# Shaping a minibinder against a UrcA family protein

The binder covers a surface formed by two strands and their neighbouring loops on a UrcA family protein from Microvirga. Hydrophobic side chains lie there among serines, threonines and charged residues.

Target sequence: MMFRAVAATCLLLAAGHAIAAPEKPKPASALVITNAREVPATDVAIGANGRTVRVTKPLASQAKTTLKLPKMPGCVVAIAANFADQSSVQMDEFDVCKDRTIRFTD

Starting binder: GEEEEEEDVELIFTFAEAEYEGGKLLYVSVRVKNDPDRPYILHNFKIYGESEEERDAGVEAMKAKLKSMTFRELRELFRRLQ

Here is the predicted structure of the unmutated complex.
């Protein structure tokens, strides 16, 4: 963590705006998707770079599934889900390098 | 109608949650019920808390706040937060 008590630390200044090189997390190869809604998710899709991967069957209320991801050039994907009550949700900037779990809720 | 009355229309809210460092991301999609031609609006919120219980309470508070608003108010809020 950044320290604030000592303003004279030259390492902070020498690093410009970085104290330590950030760890580069690798993209998840799969996402765990939980449907915590009372209605089924009839379609769940993940898109990136012109490619789309779909959950192959509806995701029942209170069920979870693991969706394998294709190899992707980056961390950011778009996720969309449609539900049996004709609602939907979109997650336009989901970072699969940091997060690998998604929970749909009411 | 030519100008939809925001206070009289029924809204459909759909949420997704993801883990975030020390908190949760709450994604929300809002659309007008029975109006498939109207595009729905989207936003995400970062919800922080020291415990799972506090984070869950914060998520529920945000949901309740959003559900109390009209579509016009939500559009303005989401536009302002971008």
């Amino acid at each position: 963590m950044m320290f604030r008590a000592v303003a004279a630390t030259c390492l902070l200044l020498a690093a410009g705006h970085a104290i330590a090189a950030p760890e580069k997390p690798k993209p998840a190869s799969a996402l765990v998707i939980t449907n915590a809604r009372e209605v089924p998710a009839t379609d769940v899709a993940i898109g990136a770079n012109g490619r789309t991967v779909r959950v192959t069957k509806p995701l029942a209320s209170q069920a979870k599934t693991t969706l394998k991801l294709p190899k992707m050039p980056g961390c950011v994907v778009a996720i969309a889900a449609n539900f049996a009550d004709q609602s939907s949700v979109q997650m336009d900037e989901f970072d699969v390098c940091k997060d690998r779990t998604i929970r749909f809720t009411d | 109608g030519e100008e939809e009355e925001e206070e009289d229309v029924e809204l459909i809210f759909t949420f997704a949650e993801a883990e975030y460092e020390g908190g949760k991301l709450l994604y929300v999609s809002v659309r007008v019920k029975n109006d498939p031609d109207r595009p729905y609006i989207l936003h995400n919120f970062k919800i922080y808390g020291e415990s799972e219980e506090e984070r869950d309470a914060g998520v529920e508070a945000m949901k309740a706040k959003l559900k109390s608003m009209t579509f016009r108010e939500l559009r303005e809020l989401f536009r302002r937060l971008q």

Every structure and outcome here is computed, and none comes from a binding experiment. Each variant is compared with its parent, the best design so far. The binder has 82 residues, so higher numbers belong to the target, and lower ones are the binder's unless stated otherwise.

## The first strand and its neighbours

Would T14→E tighten or loosen the grip on the target?

Loosen it greatly, the model predicts. T14, in the first strand, rests against target F83, S88 and V89 and hydrogen-bonds to S87 and the S88 backbone. With glutamate, no reliable complex emerges. A longer, charged side chain probably fits this partly hydrophobic spot poorly.

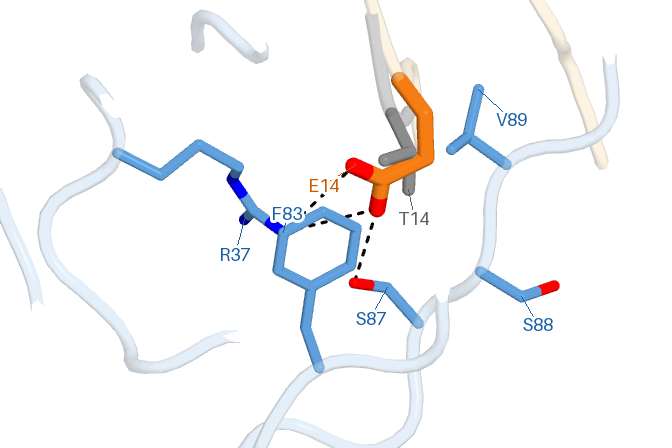
T14→E, with the old side chain gray, the new one orange, and target R37, F83, S87, S88 and V89 blue. The close-ups each come from a single predicted structure, whose polar contacts are dashed; the text counts only contacts that most of the models share.

How does S29→R affect recognition of the target?

Predicted recognition suffers. This second-strand serine touches V89 and hydrogen-bonds to the Q90 backbone. Arginine bonds to S88 instead, while binder Y40 loses its own bond there and I12 leaves S87. The long side chain may disturb its neighbours.

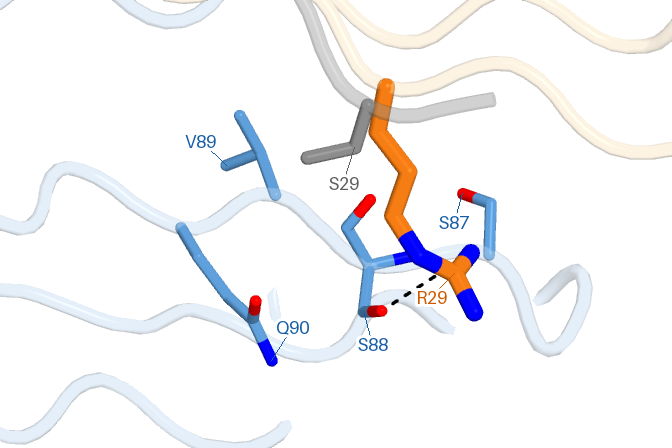
S29→R beside target S87, S88, V89 and Q90.

What verdict do I12→S, Y27→I and K63→R earn together?

Unfavourable: predicted binding goes down. I27 extends the second strand's contact from M91 to V89 and F94, but S12 only grazes S87. In the helix, R63 keeps the bond to T105, loses the one to the D106 backbone and sits near positively charged R103. No single swap can be blamed.

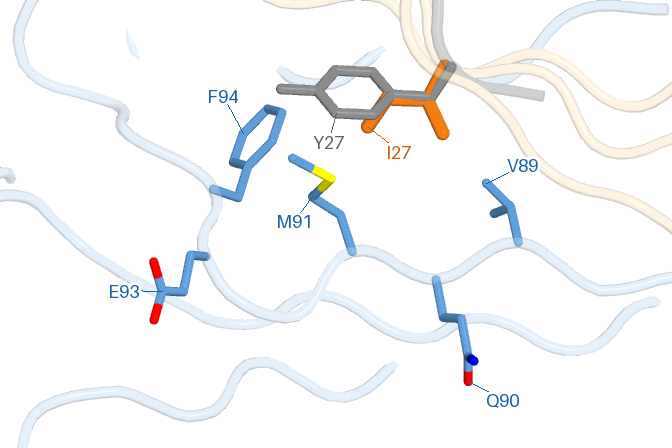
Y27→I beside target V89, M91 and F94.

Does T14→M make the grip tighter or looser?

Looser, by prediction. Methionine keeps threonine's packing partners and adds target R37, but forfeits the hydrogen bonds to S87 and S88. Extra reach apparently does not make up for losing a compact, polar side chain.

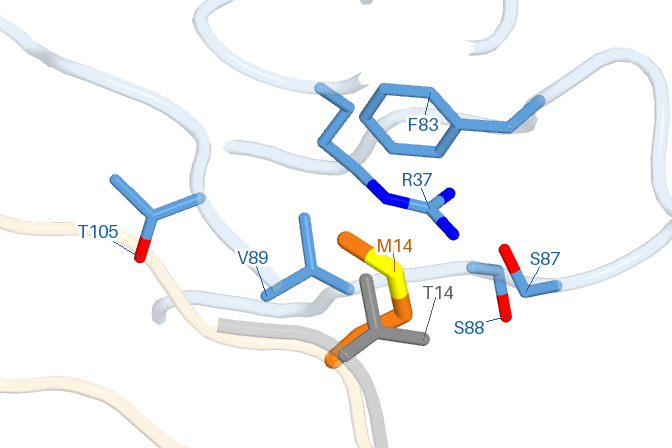
T14→M among target R37, F83, S87, S88 and V89.

What happens to recognition with T14→Y?

It suffers severely in the model, which finds no convincing placement for the binder. Taken with glutamate and methionine, this suggests that the site beside F83 and V89 disfavours side chains larger than threonine.

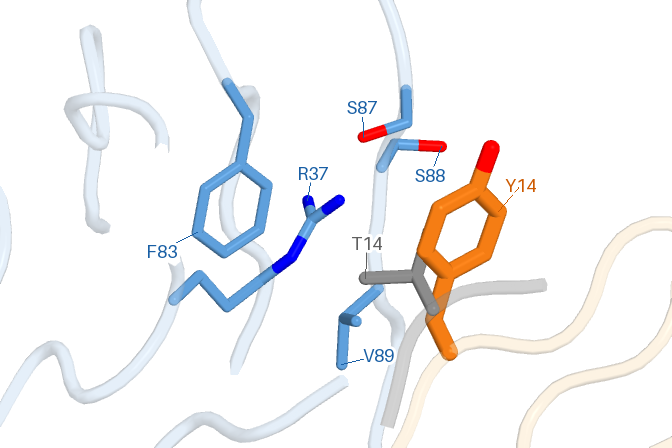
T14→Y beside target F83, S87, S88 and V89.

## Around the target's last strand

How would you judge K63→Y for binding?

Unfavourable, with lower binding expected. Tyrosine still bonds to T105 but not to the D106 backbone, and binder E17 loses its bond to T105. Flexible, positive lysine may suit the target's acidic end better than a ring does.

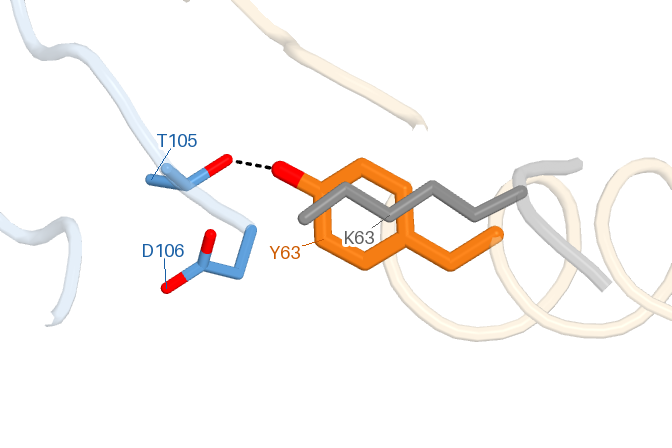
K63→Y beside target T105 and D106.

Would F15→L strengthen or weaken the hold?

Weaken it, according to the prediction. Leucine preserves the first strand's backbone pairing with T105 and lies against T105 and D106. However, binder E17, Y40 and K63 each lose a hydrogen bond, so the cost may arise elsewhere in the interface.

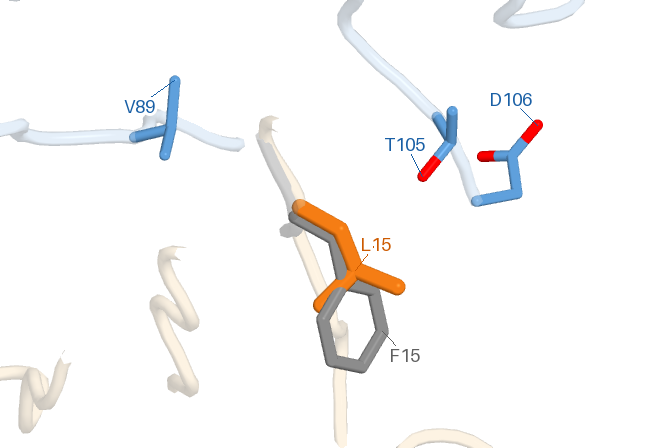
F15→L beside target V89, T105 and D106.

How well is the target recognised after T14→E, E17→Q and K63→A?

Far less well in the model. All three original residues form hydrogen bonds with the target, and the variant yields no trustworthy arrangement. T14→E does that alone and could suffice here, leaving the other swaps' effects unknown.

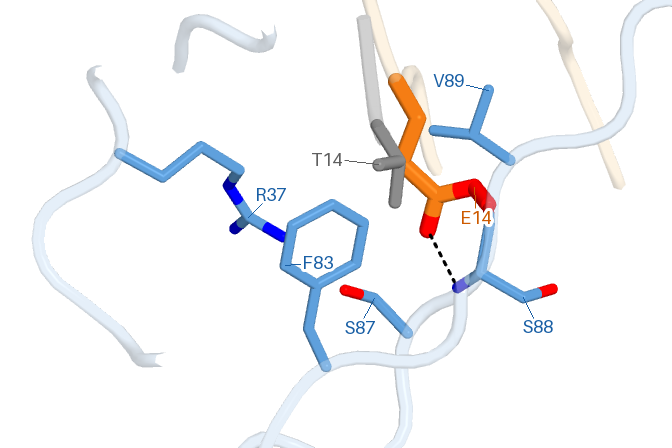
T14→E in this variant, with target F83, S87, S88 and V89.

What is the verdict on F15→V, E19→Y and K63→N?

Neutral: predicted binding is about flat, and the parent stays. V15 keeps the backbone pairing with T105 but leaves D106, and N63 has no lasting contact. Meanwhile, the Y19 backbone bonds to D99 and binder K67 reaches the D106 backbone. Gains and losses may cancel.

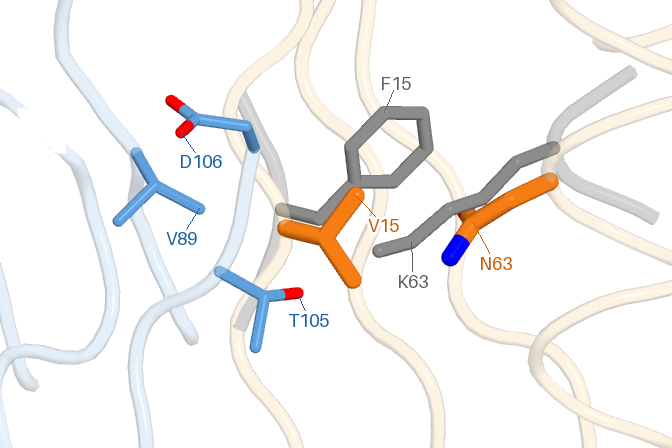
F15→V and K63→N with target V89, T105 and D106.

## Along the paired strands

Would A16→G tighten or loosen the grip?

Tighten it, the model says, and this variant becomes the parent. Alanine nestles against V89, M91 and F104, which glycine merely brushes, while binder F15 gains contact with T105. Removing the methyl group may let the strand settle differently, though the contacts alone do not explain the gain.

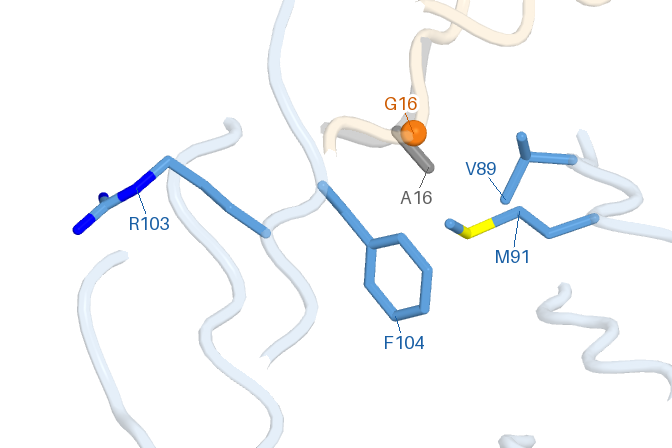
A16→G facing target V89, M91, R103 and F104.

What do I12→S, F15→L and A18→N do to recognition?

Predicted recognition suffers badly. The binder shifts: position 15 pairs with R103 instead of T105, S12 bonds to the S88 backbone, and T14 leaves F83. Position 18 trades hydrophobic contact with F94 for a backbone bond to D99. The strand seems to slip, but the cause is not isolated.

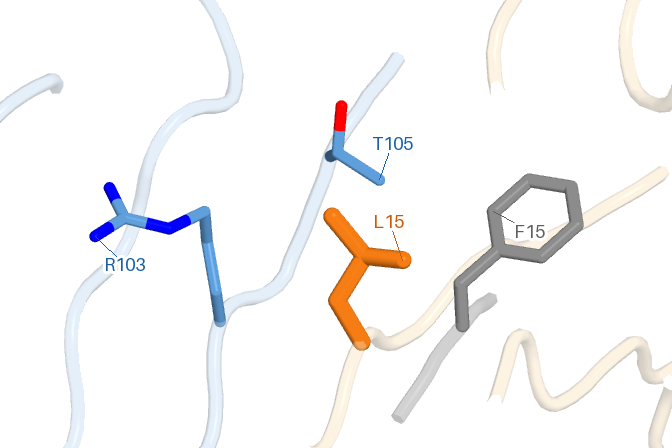
F15→L near target R103 and T105, with the old binder laid onto the new pose.

What verdict would you give E17→G?

Strongly unfavourable, as computed binding falls steeply. E17 pairs with the R103 backbone while also bonding to T105. Glycine pairs with the T105 backbone instead, and the binder sits differently. Glutamate's side chain may help hold the strands in register.

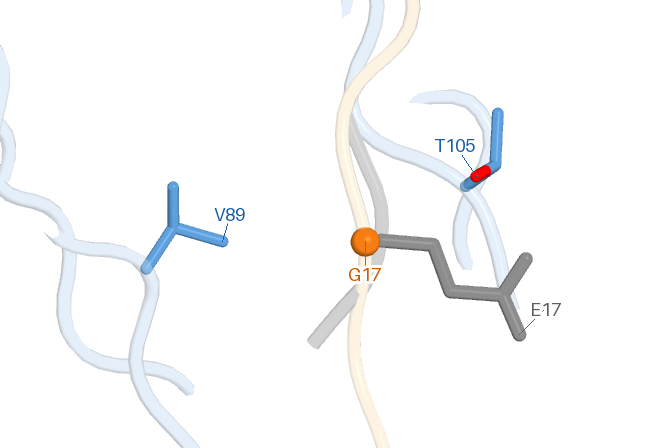
E17→G near target V89 and T105, with the old binder overlaid on the new pose.

Does E19→D firm up or relax the hold?

It firms it up greatly in the prediction, and D19 joins G16 in the parent. E19 hardly reaches D99, whereas D19 bonds to it through its own backbone. Binder Y40 also gains contact with S87 and bonds to the Q86 and S88 backbones. Better overall seating may outweigh bringing two negative charges together.

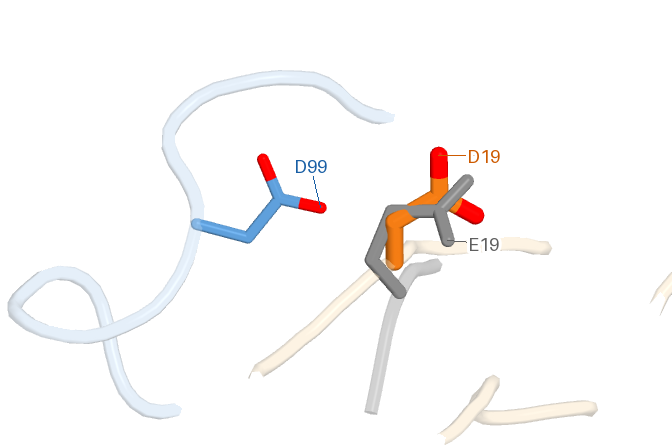
E19→D beside target D99.

How does recognition respond to F15→S?

It drops sharply in the model. Serine loses the ring's packing against T105 and D106 and pairs with R103 as the binder shifts, while E17 loses hold of T105. Leucine alone and valine in combination keep the original pairing, so a hydrophobic residue here probably helps alignment without guaranteeing it.

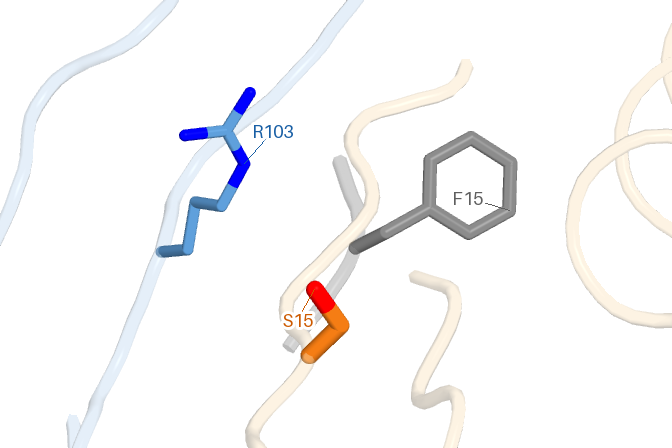
F15→S near target R103, with the old binder superimposed on the new pose.

## The hydrophobic patch and its rim

How should G16→A be judged?

Very unfavourable for predicted binding. The restored methyl group again meets V89, M91 and F104, while binder Y27 loses its bond to the D92 backbone and T14 leaves target R37. As before, glycine is preferred in these surroundings, perhaps because space is tight.

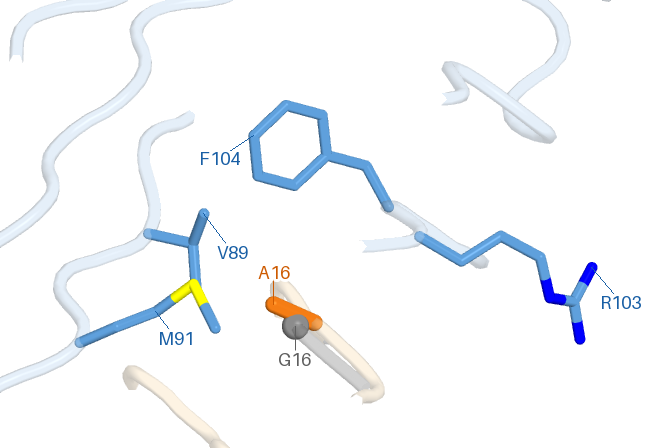
G16→A facing target V89, M91, R103 and F104.

Would Y27→H tighten or loosen the grip?

Loosen it considerably, the model predicts. Histidine still touches M91 but bonds to the backbone of Q90 rather than D92, and binder T14 and Y40 lose contacts with S88. The shorter ring may draw the binder into a poorer fit.

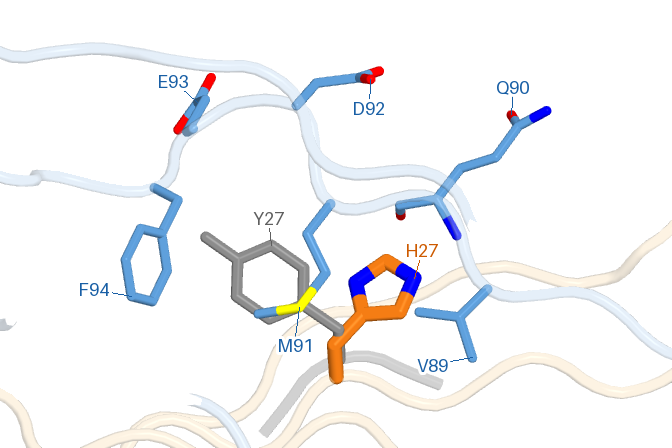
Y27→H beside target Q90, M91 and D92.

What is the effect of E17→Y on recognition?

Predicted recognition suffers heavily. Tyrosine retains the backbone pairing and both touches and hydrogen-bonds to R103. It lacks the parent's salt bridge to R103 and bond to T105, suggesting that negative charge matters more here than added surface.

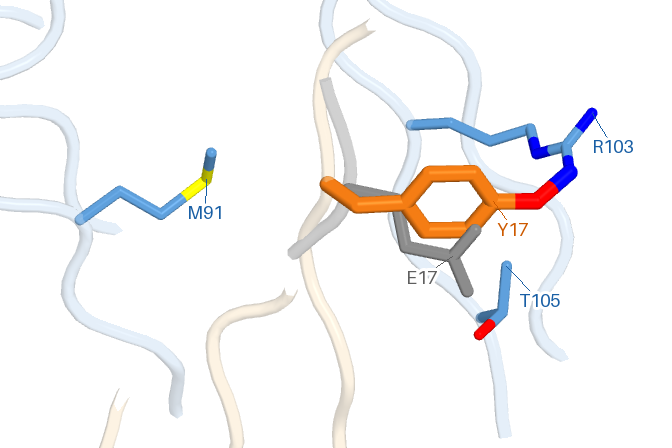
E17→Y beside target M91, R103 and T105.

What verdict goes to G16→A, Y27→A and Y40→Q together?

Favourable: predicted binding goes up, and all three swaps are kept. A16 touches V89 and F104, while A27 keeps M91 but gives up the D92 bond. In the loop, Q40 trades tyrosine's broader contacts for a bond to S88. Binder A18 and L25 now reach M91, and R31 bonds to the D85 backbone. Since G16→A alone is harmful, trimming the tyrosines may make room for it, though no swap can take individual credit.

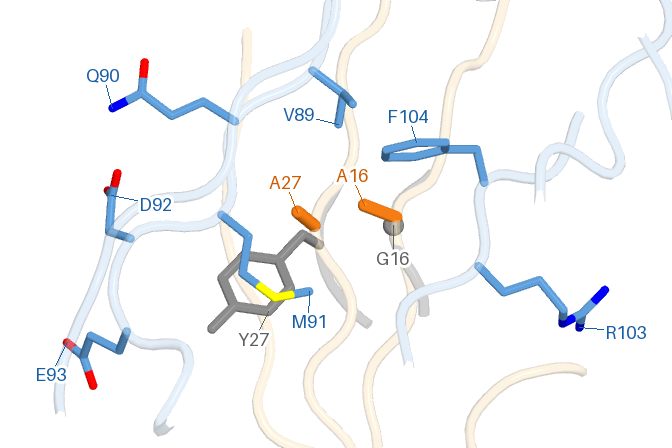
Y27→A and G16→A with target V89, M91, D92 and F104.

## The whole interface

The best design carries E19→D, Y27→A and Y40→Q, with position 16 back at alanine. It is predicted to bind far better than the start, through a confidently modelled interface.

Final binder: GEEEEEEDVELIFTFAEADYEGGKLLAVSVRVKNDPDRPQILHNFKIYGESEEERDAGVEAMKAKLKSMTFRELRELFRRLQ

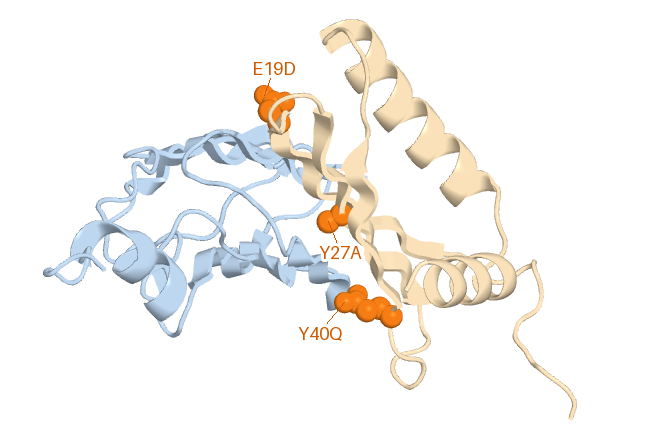
The final complex, with the target pale blue, the binder pale orange and side chains that differ from the start as orange spheres.

The predictions favour a binder strand held in register, with position 15 paired to target T105 and position 17 to R103. They prefer compact threonine at 14, a hydrophobic residue such as phenylalanine at 15, and glutamate at 17 for its salt bridge. Aspartate is favoured over glutamate at 19, serine over arginine at 29, and lysine over tyrosine at 63.

Over target V89, M91, F94 and F104, the predictions favour small residues at binder positions 16 and 18. Position 16 is best chosen together with 27 and 40: glycine suits the two tyrosines, while alanine does well with A27 and Q40. The changes to avoid are bulk or negative charge at 14, serine at 15, loss of the acid at 17, and histidine at 27.